User: The target is a DUF4358 domain-containing protein from Paenibacillus.

Target sequence: MYDLGTEQVEDFLVYTASSNVRADEIVVIKVKDESQIDSVKASIARRIDAQAVKFKDYRPDEYALLEKHVLKVKSHYVLFAVSADAEQIEKAFDEALK

Starting antibody Fv, numbered sequentially along each chain: VH: QVQLQESGPGLVKPSETLSLTCTVSGGSVLSEIVSWGWIRQPPGKGLEWIGSIRRGGITDYNPSLKSRVTISVDTSKNQFSLKMNSMTAADTAVYYCARQNPFEDDGRIYAGARYIDYWGQGTLVTVSS VL: QSALTQPPSVSGAPGQRVAISCTGSSALIGDDNYVHWYQQLPRTAPKLLIYGNSKRPSGVPDRFSGSQSGTSASLVITGLQPEDEADYFCQSNYYRLSATVFGTGTKVTVL

Here is the predicted structure of the unmutated complex.
């Protein structure tokens, strides 16, 4: 799913929908070093591309949800959220990193 | 600094295929973040998005044009291209290539809210016999 | 996909304030949709003027400002100058198709 090694990532959380016709996904990644942020963004971009191919022309509402994802970098953390609740998830992420 | 330059014929006969190329300099056409687009503007009229291509070869097209448009990338030449079949007089326009970029604010990346940060100079394509 | 509607023209004397509206459906302007603006001087390519509703790229004077409320966005030019005579286009994104959607365009005339 994500092409990231243990040399880049200190800790992570991944939630995906149990159905392959839903785009819902929540990912939080803590990098070991801030220099790894660009590599993590690149892996997320590749994940977005794979999901876009899956939903394009098949599930327009899921494609729209994917296009409205939250991608946010704060300190050593990267949040990627595809959800109807992505803004609430972003707020929780910000609050946890105060 | 990124620069975009269109190249291709200025005159196309009705029913033939338009083929345009955009050369990217000062940056790589292979980017994980940006997308590459084509926009046209008929003389004296507004802007019409034709389509875009992003990493992984993912293309998105204006539904009114989709049946006759192909956008592709040539990484070896650092270029992207437009082909448009079955040209008519209504297709006479200035054609622009463009780089589309998500904007970032307060650490958040708004990938679906793309804007055009670089435009080519435009090339006039006239469809006439 | 729905159009973004702008007035065909607006005008003002040098030093005055003009405003350009951009209206569309909630699928184009609203929650999680952002409006961008381009200036097109005569016989030139458009250039980015405002992005993300209200942000100015480097080199754009602060007399240009943008805002969004409800299903409408607005570009405001204060202290209107002769070089501001141009066409102005709003732009949004239609997420169901990953489509770029331009407004109908507004010609600004400086009297």
């Amino acid at each position: 799913m994500y092409d990231l090694g243990t040399e880049q990532v200190e800790d992570f959380l991944v939630y995906t929908a149990s159905s392959n016709v839903r785009a819902d996904e929540i990912v939080v990644i803590k990098v070991k070093d801030e220099s790894q942020i660009d590599s993590v963004k690149a892996s997320i971009a590749r994940r977005i591309d794979a999901q876009a191919v899956k939903f394009k022309d098949y599930r327009p509402d899921e494609y729209a949800l994917l296009e409205k994802h939250v991608l946010k970098v704060k300190s050593h953390y990267v949040l990627f959220a595809v959800s109807a609740d992505a803004e609430q998830i972003e707020k929780a992420f910000d609050e946890a990193l105060k | 600094q990124v620069q975009l330059q269109e190249s291709g014929p200025g005159l196309v006969k009705p029913s033939e295929t338009l083929s345009l190329t955009c050369t990217v300099s000062g940056g790589s056409v292979l980017s994980e973040i940006v997308s590459w687009g084509w926009i046209r503007q008929p003389p004296g009229k507004g802007l019409e998005w034709i389509g875009s291509i992003r990493r992984g070869g993912i293309t998105d097209y204006n539904p009114s044009l989709k049946s006759r448009v192909t956008i592709s990338v040539d990484t070896s030449k650092n270029q992207f291209s437009l082909k448009m079949n079955s040209m008519t007089a209504a297709d006479t326009a200035v054609y622009y290539c463009a780089r589309q970029n998500p904007f970032e604010d307060d650490g958040r990346i708004y990938a679906g809210a793309r804007y055009i940060d670089y435009w080519g100079q435009g090339t006039l394509v006239t469809v006439s016999s | 996909q729905s159009a973004l509607t702008q007035p065909p023209s607006v005008s003002g004397a040098p030093g005055q304030r003009v405003a350009i509206s951009c209206t569309g459906s909630s699928a184009l302007i609203g929650d999680d949709n952002y409006v961008h603006w381009y200036q097109q001087l005569p016989r030139t390519a458009p250039k980015l003027l405002i992005y993300g509703n209200s942000k100015r790229p480097s080199g754009v004077p602060d007399r240009f400002s943008g805002s969004q409320s409800g299903t409408s966005a607005s570009l405001v030019i204060t202290g209107l100058q002769p070089e501001d005579e141009a066409d102005y286009f709003c732009q949004s994104n239609y997420y169901r198709l990953s489509a770029t959607v331009f407004g109908t365009g507004t010609k600004v005339t400086v009297l």

All structures and outcomes here are model predictions rather than measurements, and real binding may differ.

What happens with VH Arg108Val and Arg114Tyr, both in CDR-H3?

Expert: This mutant scores below the starting design. VH Arg108 originally rests against target Val70 and Lys72 and forms a salt bridge with Glu90, while VH Arg114 has no lasting contact. The mutant cannot be placed reliably. Losing the charge pair may matter, but the two replacements cannot be separated.

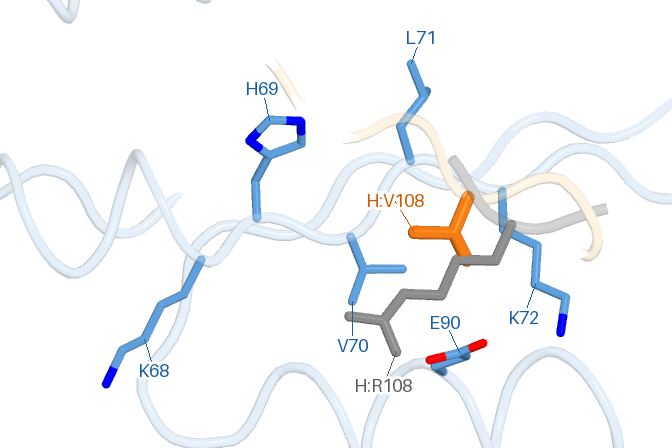
VH Arg108Val near target Val70, Lys72 and Glu90, with the old side chain gray, the new one orange and target residues blue. Dashes in these pictures mark polar contacts in a single prediction; the text goes by what most predictions agree on, which may be fewer bonds.

User: And VH Arg108Asp alone?

Expert: It is expected to be a weaker binder than the start. Its pose is uncertain, but aspartate is shorter than arginine and would probably repel target Glu90.

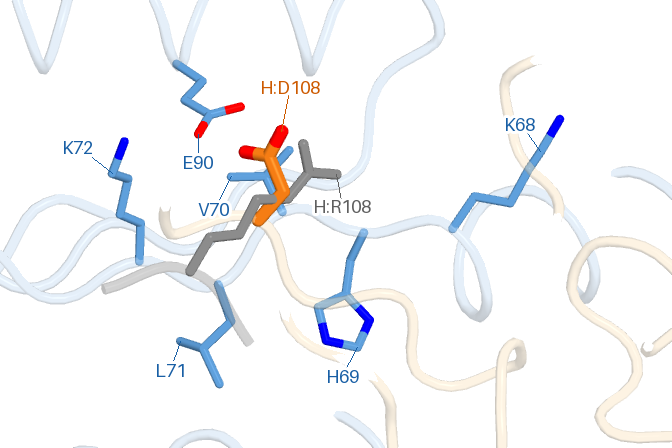
VH Arg108Asp laid onto the starting pose, near target Val70, Lys72 and Glu90.

User: What about VH Ile109Arg in CDR-H3 with VL Tyr95Arg in CDR-L3?

Expert: The predicted effect is negative. VH Ile109 lies against target Lys41 and Leu71, pairing backbones with the latter, and VL Tyr95 covers target Ala64, Glu67 and Lys68. No dependable pose emerges, though both arginines would bring positive charge toward target lysines.

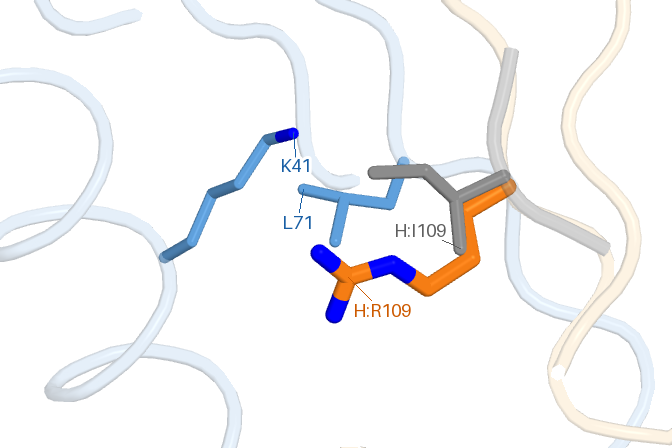
VH Ile109Arg beside target Lys41 and Leu71.

User: How do VH Arg54Met in CDR-H2 and VL Ser98Asp in CDR-L3 fare?

Expert: Together they score below the start. VH Arg54 hydrogen-bonds to target Tyr63 and pairs with Glu67, which also accepts a hydrogen bond from VL Ser98. The new contacts are unclear, but removing a positive charge and adding a negative one plausibly suits that glutamate poorly.

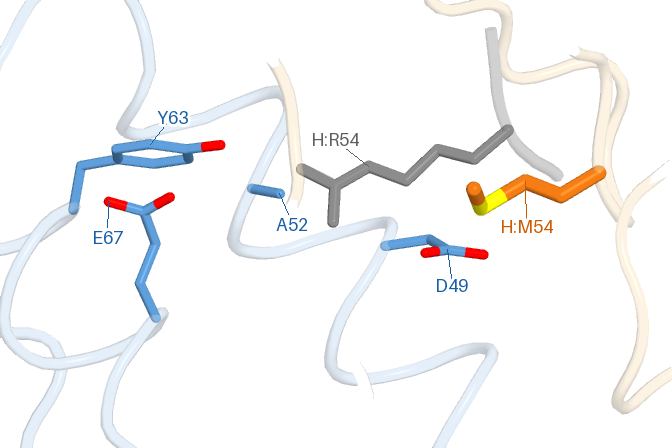
VH Arg54Met among target Asp49, Tyr63 and Glu67.

User: What does VL Arg96Ile do in CDR-L3?

Expert: A weaker binder is expected. The arginine forms a salt bridge with target Asp61, which isoleucine cannot reproduce. That explanation is tentative, since the mutant has no trustworthy pose.

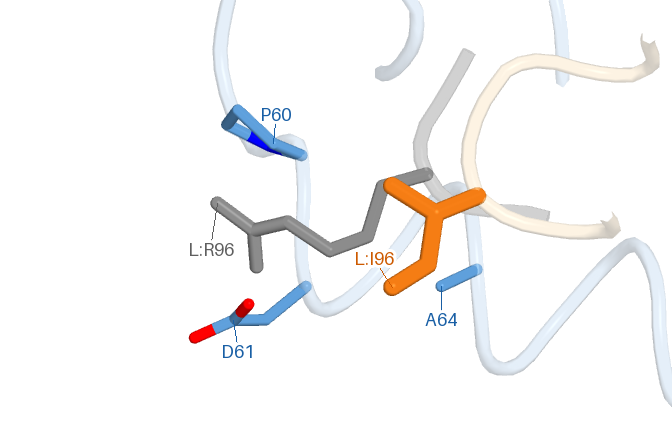
VL Arg96Ile near target Pro60, Asp61 and Ala64.

User: And VL Arg96Phe?

Expert: It also scores below the start, with its placement unresolved. Neither a branched nor an aromatic hydrophobic side chain substitutes for this arginine, suggesting that its charge or polarity matters.

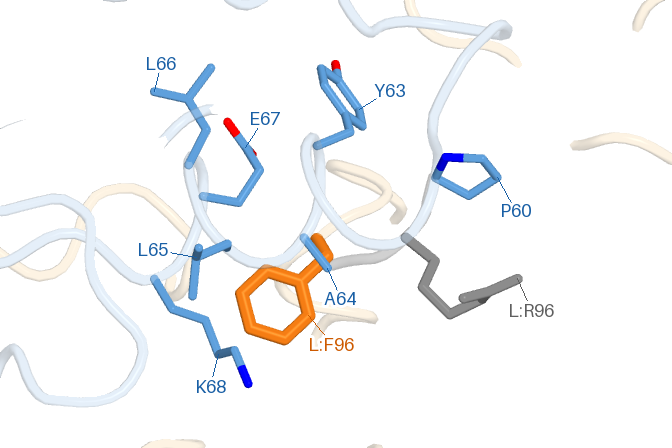
VL Arg96Phe superimposed on the starting pose, near target Pro60, Tyr63 and Ala64.

User: What about VH Gly107Phe in CDR-H3 with VL Leu97Met in CDR-L3?

Expert: The predicted effect is negative, so the start remains the best design so far. VH Gly107 makes a backbone hydrogen bond with Val73 in a target strand, while VL Leu97 only grazes target Tyr63. A bulky ring might disrupt the backbone pairing, but the pose is unreliable and neither replacement is isolated.

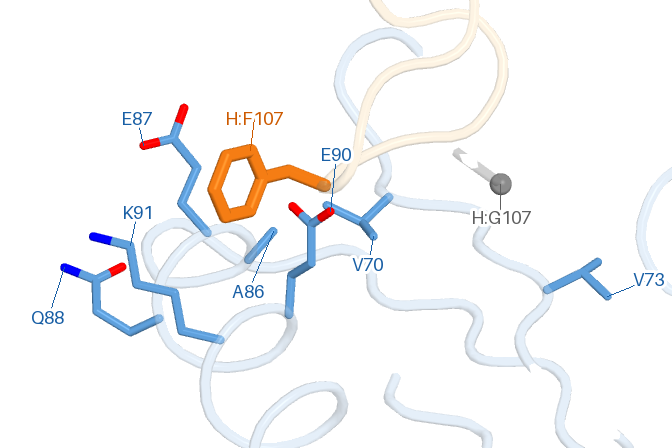
VH Gly107Phe overlaid on the starting pose, near target Val73, Glu87 and Glu90.

User: How about VH Asp60Asn in CDR-H2 with VL Ser98Gly?

Expert: This mutant scores above the start and becomes the best design so far. VH Asn60 keeps the hydrogen bond to target Tyr63 while shedding a negative charge. VL Gly98 loses serine's hydrogen bond to target Glu67. Elsewhere, VL Asp32 trades an unfavorable approach to target Glu87 for contact with Lys68, and VL Arg96 meets target Pro60, although VH Ile109 loses its packing against target Leu71. Less charge repulsion may help, but neither replacement can take sole credit.

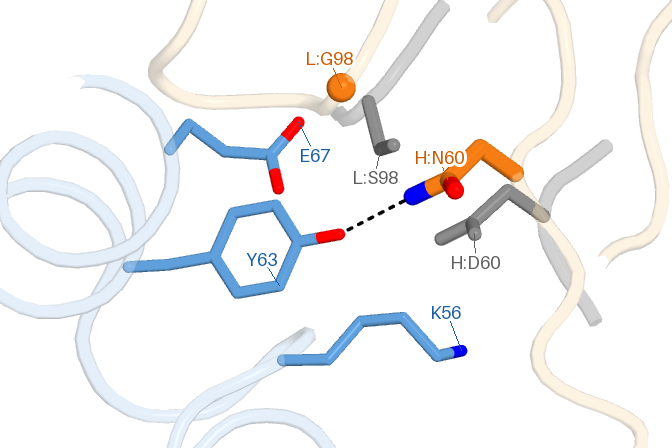
VH Asp60Asn and VL Ser98Gly with target Lys56, Tyr63 and Glu67.

User: With both carried forward, what does VH Ile33Phe do in CDR-H1?

Expert: It is expected to give a stronger binder and is kept. Isoleucine makes no consistent contact, whereas phenylalanine reaches target Lys41 and Ala45 on a helix and Leu71 on a strand. The larger ring probably covers a nonpolar patch between them. Neighboring VH Glu32 also regains its salt bridge with target Arg46, though some contacts disappear, including the bridge between VH Lys66 and target Asp57.

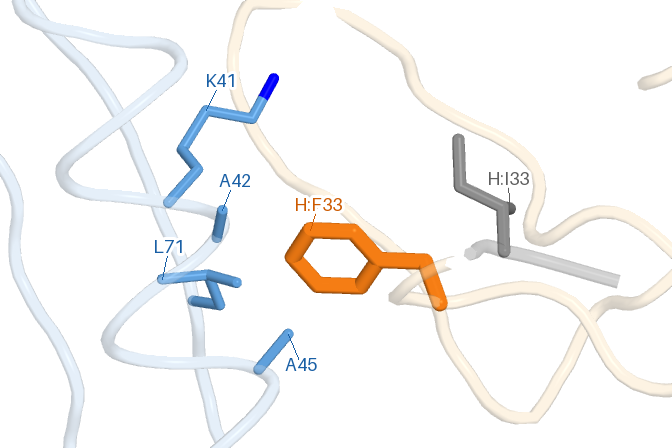
VH Ile33Phe with target Lys41, Ala45 and Leu71.

User: What about VH Phe33Ser with VH Ala111Trp in CDR-H3?

Expert: The pair scores below the best design so far. Where alanine only brushes target His69, tryptophan lies against Ile48, Glu67 and His69 and hydrogen-bonds to Glu67. However, VH Ser33 retains just a faint contact with target Ala45, and VH Arg54 loses its bridge to target Glu67. These losses may outweigh whatever tryptophan adds.

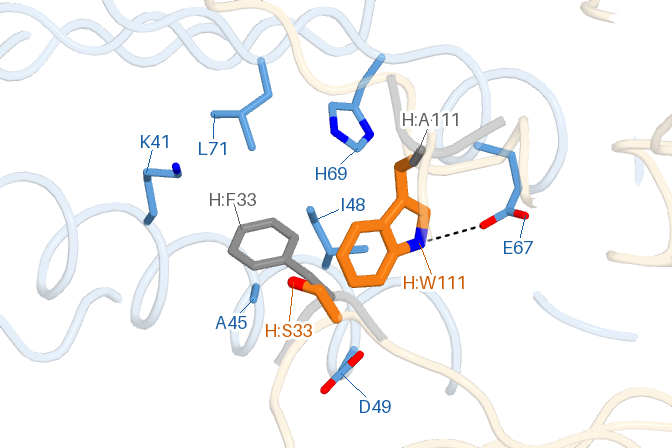
VH Ala111Trp and Phe33Ser with target Ala45, Ile48, Glu67 and His69.

User: And VH Glu32Ser in CDR-H1?

Expert: Its predicted effect is negative. Glutamate lies along target Ala42, Ala45 and Arg46 and pairs with the arginine's charge. Serine only skims the two alanines, so both reach and charge probably contribute.

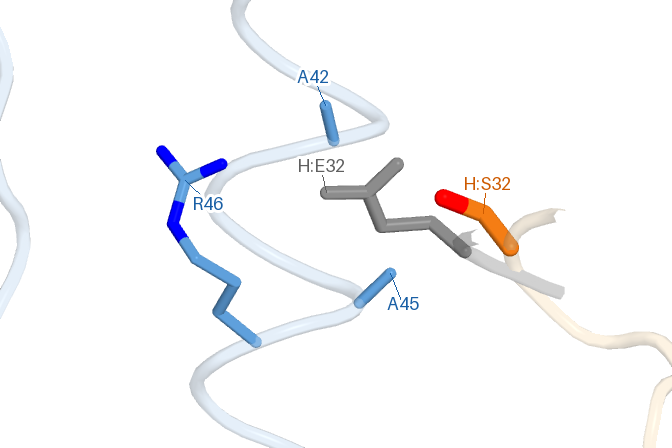
VH Glu32Ser beside target Ala42, Ala45 and Arg46.

User: What happens with VH Glu32Gln and Arg108Met?

Expert: This mutant is expected to be a much weaker binder. VH Gln32 contacts only target Ala45, losing the bridge to Arg46. VH Met108 still rests against target Val70, Lys72 and Glu90, but lacks arginine's bridges to Glu87 and Glu90. The pose shifts, and VH Arg54 loses its bridge to target Glu67. Similar size apparently cannot make up for charge at one or both positions.

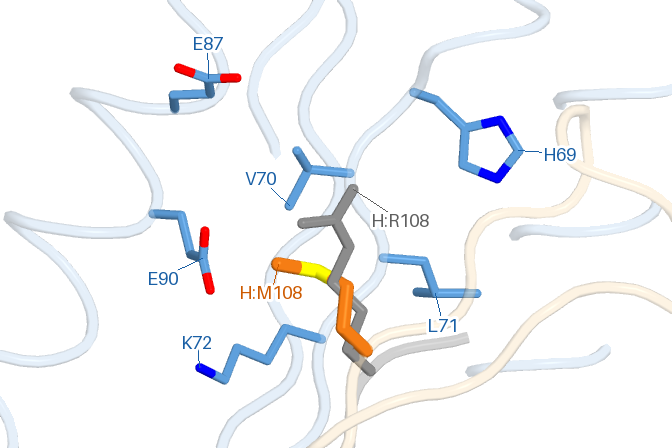
VH Arg108Met with target Val70, Lys72, Glu87 and Glu90.

User: How does VH Arg54Lys fare with VH Asp106Glu in CDR-H3?

Expert: It scores below the best design so far. Arginine bridges both target Asp49 and Glu67, whereas lysine reaches only Asp49. VH position 106 stays marginal to the interface. VH Arg114 picks up target Glu67, but VH Glu32 loses its bridge to target Arg46. Arginine's broad charged group may be better at spanning two acids, though the paired replacement leaves this uncertain.

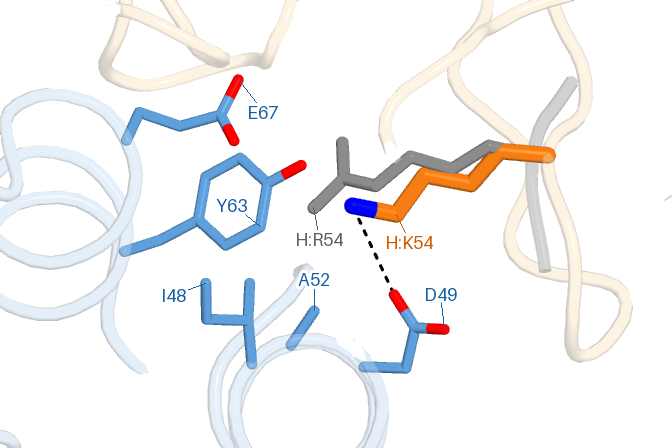
VH Arg54Lys among target Asp49, Tyr63 and Glu67.

User: What about VH Ser35Asn in CDR-H1 with VL Gly98Ser?

Expert: The predicted effect is positive, and both are carried forward, restoring the original VL sequence. VH position 35 has no stable target contact before or after, and VL position 98 goes from none to a light touch on target Glu67. The contacts do not explain the gain.

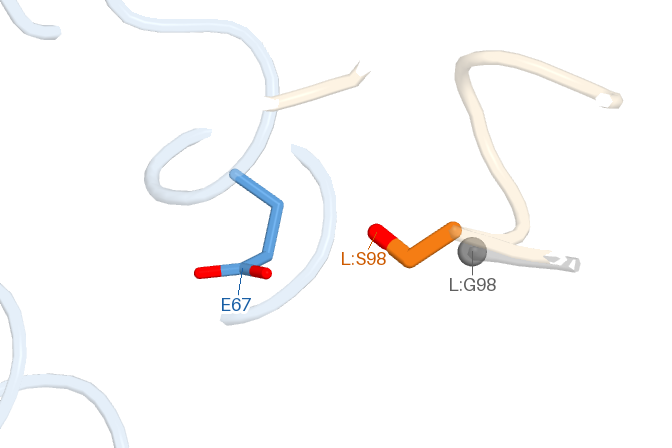
VL Gly98Ser near target Glu67.

User: And VH Glu32Asp with Val34Ile, both in CDR-H1?

Expert: This mutant scores about level with the best design so far, which stays unchanged. VH Asp32 still contacts target Ala42 and Ala45 but no longer reaches Arg46, and VH position 34 makes no steady contact either way. A new salt bridge between VH Arg55 and target Asp49 may compensate.

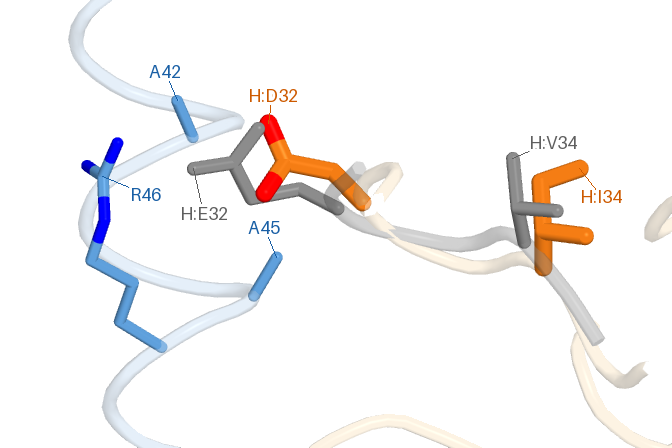
VH Glu32Asp and Val34Ile with target Ala42, Ala45 and Arg46.

User: What do VH Arg54Tyr and Arg55Glu do in CDR-H2?

Expert: They score far below the best design so far. VH Tyr54 touches target Asp49 but forfeits the bridges to Asp49 and Glu67. VH Arg55 lies against target Arg46 and Asp49, while its glutamate replacement makes no lasting contact, even with the oppositely charged Arg46. VH Glu32 also loses its salt bridge. The loop probably needs positive charge facing these target acids.

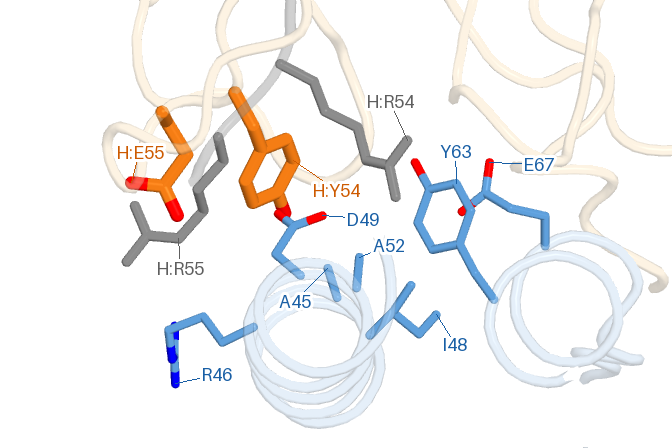
VH Arg54Tyr and Arg55Glu with target Arg46, Asp49 and Glu67.

User: Which design is best overall, and what does this target want from a binder?

Expert: The best carries VH Ile33Phe, Ser35Asn and Asp60Asn. It scores far above the start, and its interface is predicted with confidence.

Its sequence: VH: QVQLQESGPGLVKPSETLSLTCTVSGGSVLSEFVNWGWIRQPPGKGLEWIGSIRRGGITNYNPSLKSRVTISVDTSKNQFSLKMNSMTAADTAVYYCARQNPFEDDGRIYAGARYIDYWGQGTLVTVSS VL: QSALTQPPSVSGAPGQRVAISCTGSSALIGDDNYVHWYQQLPRTAPKLLIYGNSKRPSGVPDRFSGSQSGTSASLVITGLQPEDEADYFCQSNYYRLSATVFGTGTKVTVL

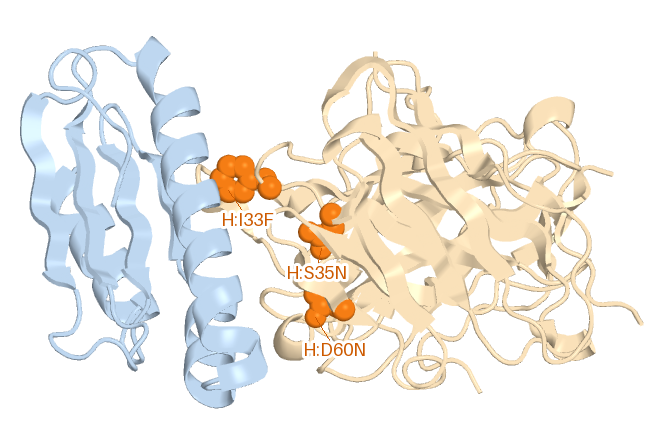
The whole final complex, with the target pale blue, the binder pale orange and side chains that differ from the start as orange spheres.

The predictions favor a nonpolar contact surrounded by complementary charges. The clearest single gain is phenylalanine at VH 33, covering target Lys41, Ala45 and Leu71. Arginine is favored at VH 54, between target Asp49 and Glu67, and at VH 108, beside target Glu90. VH 32 appears to prefer an acidic side chain near target Arg46. VH Gly107 and Ile109 pair backbones with the target strand and seem worth keeping, although their replacements come only in double mutants.

VL 96 favors arginine over isoleucine or phenylalanine in the starting design, but its salt bridge is absent from the final interface. The asparagines at VH 35 and 60 accompany gains, with their individual contributions unknown.

The predictions argue against neutralizing or reversing the main charge pairs, or shrinking VH 33. They also caution against relying on added contacts, since a mutant can gain new ones, lose established ones and score lower overall.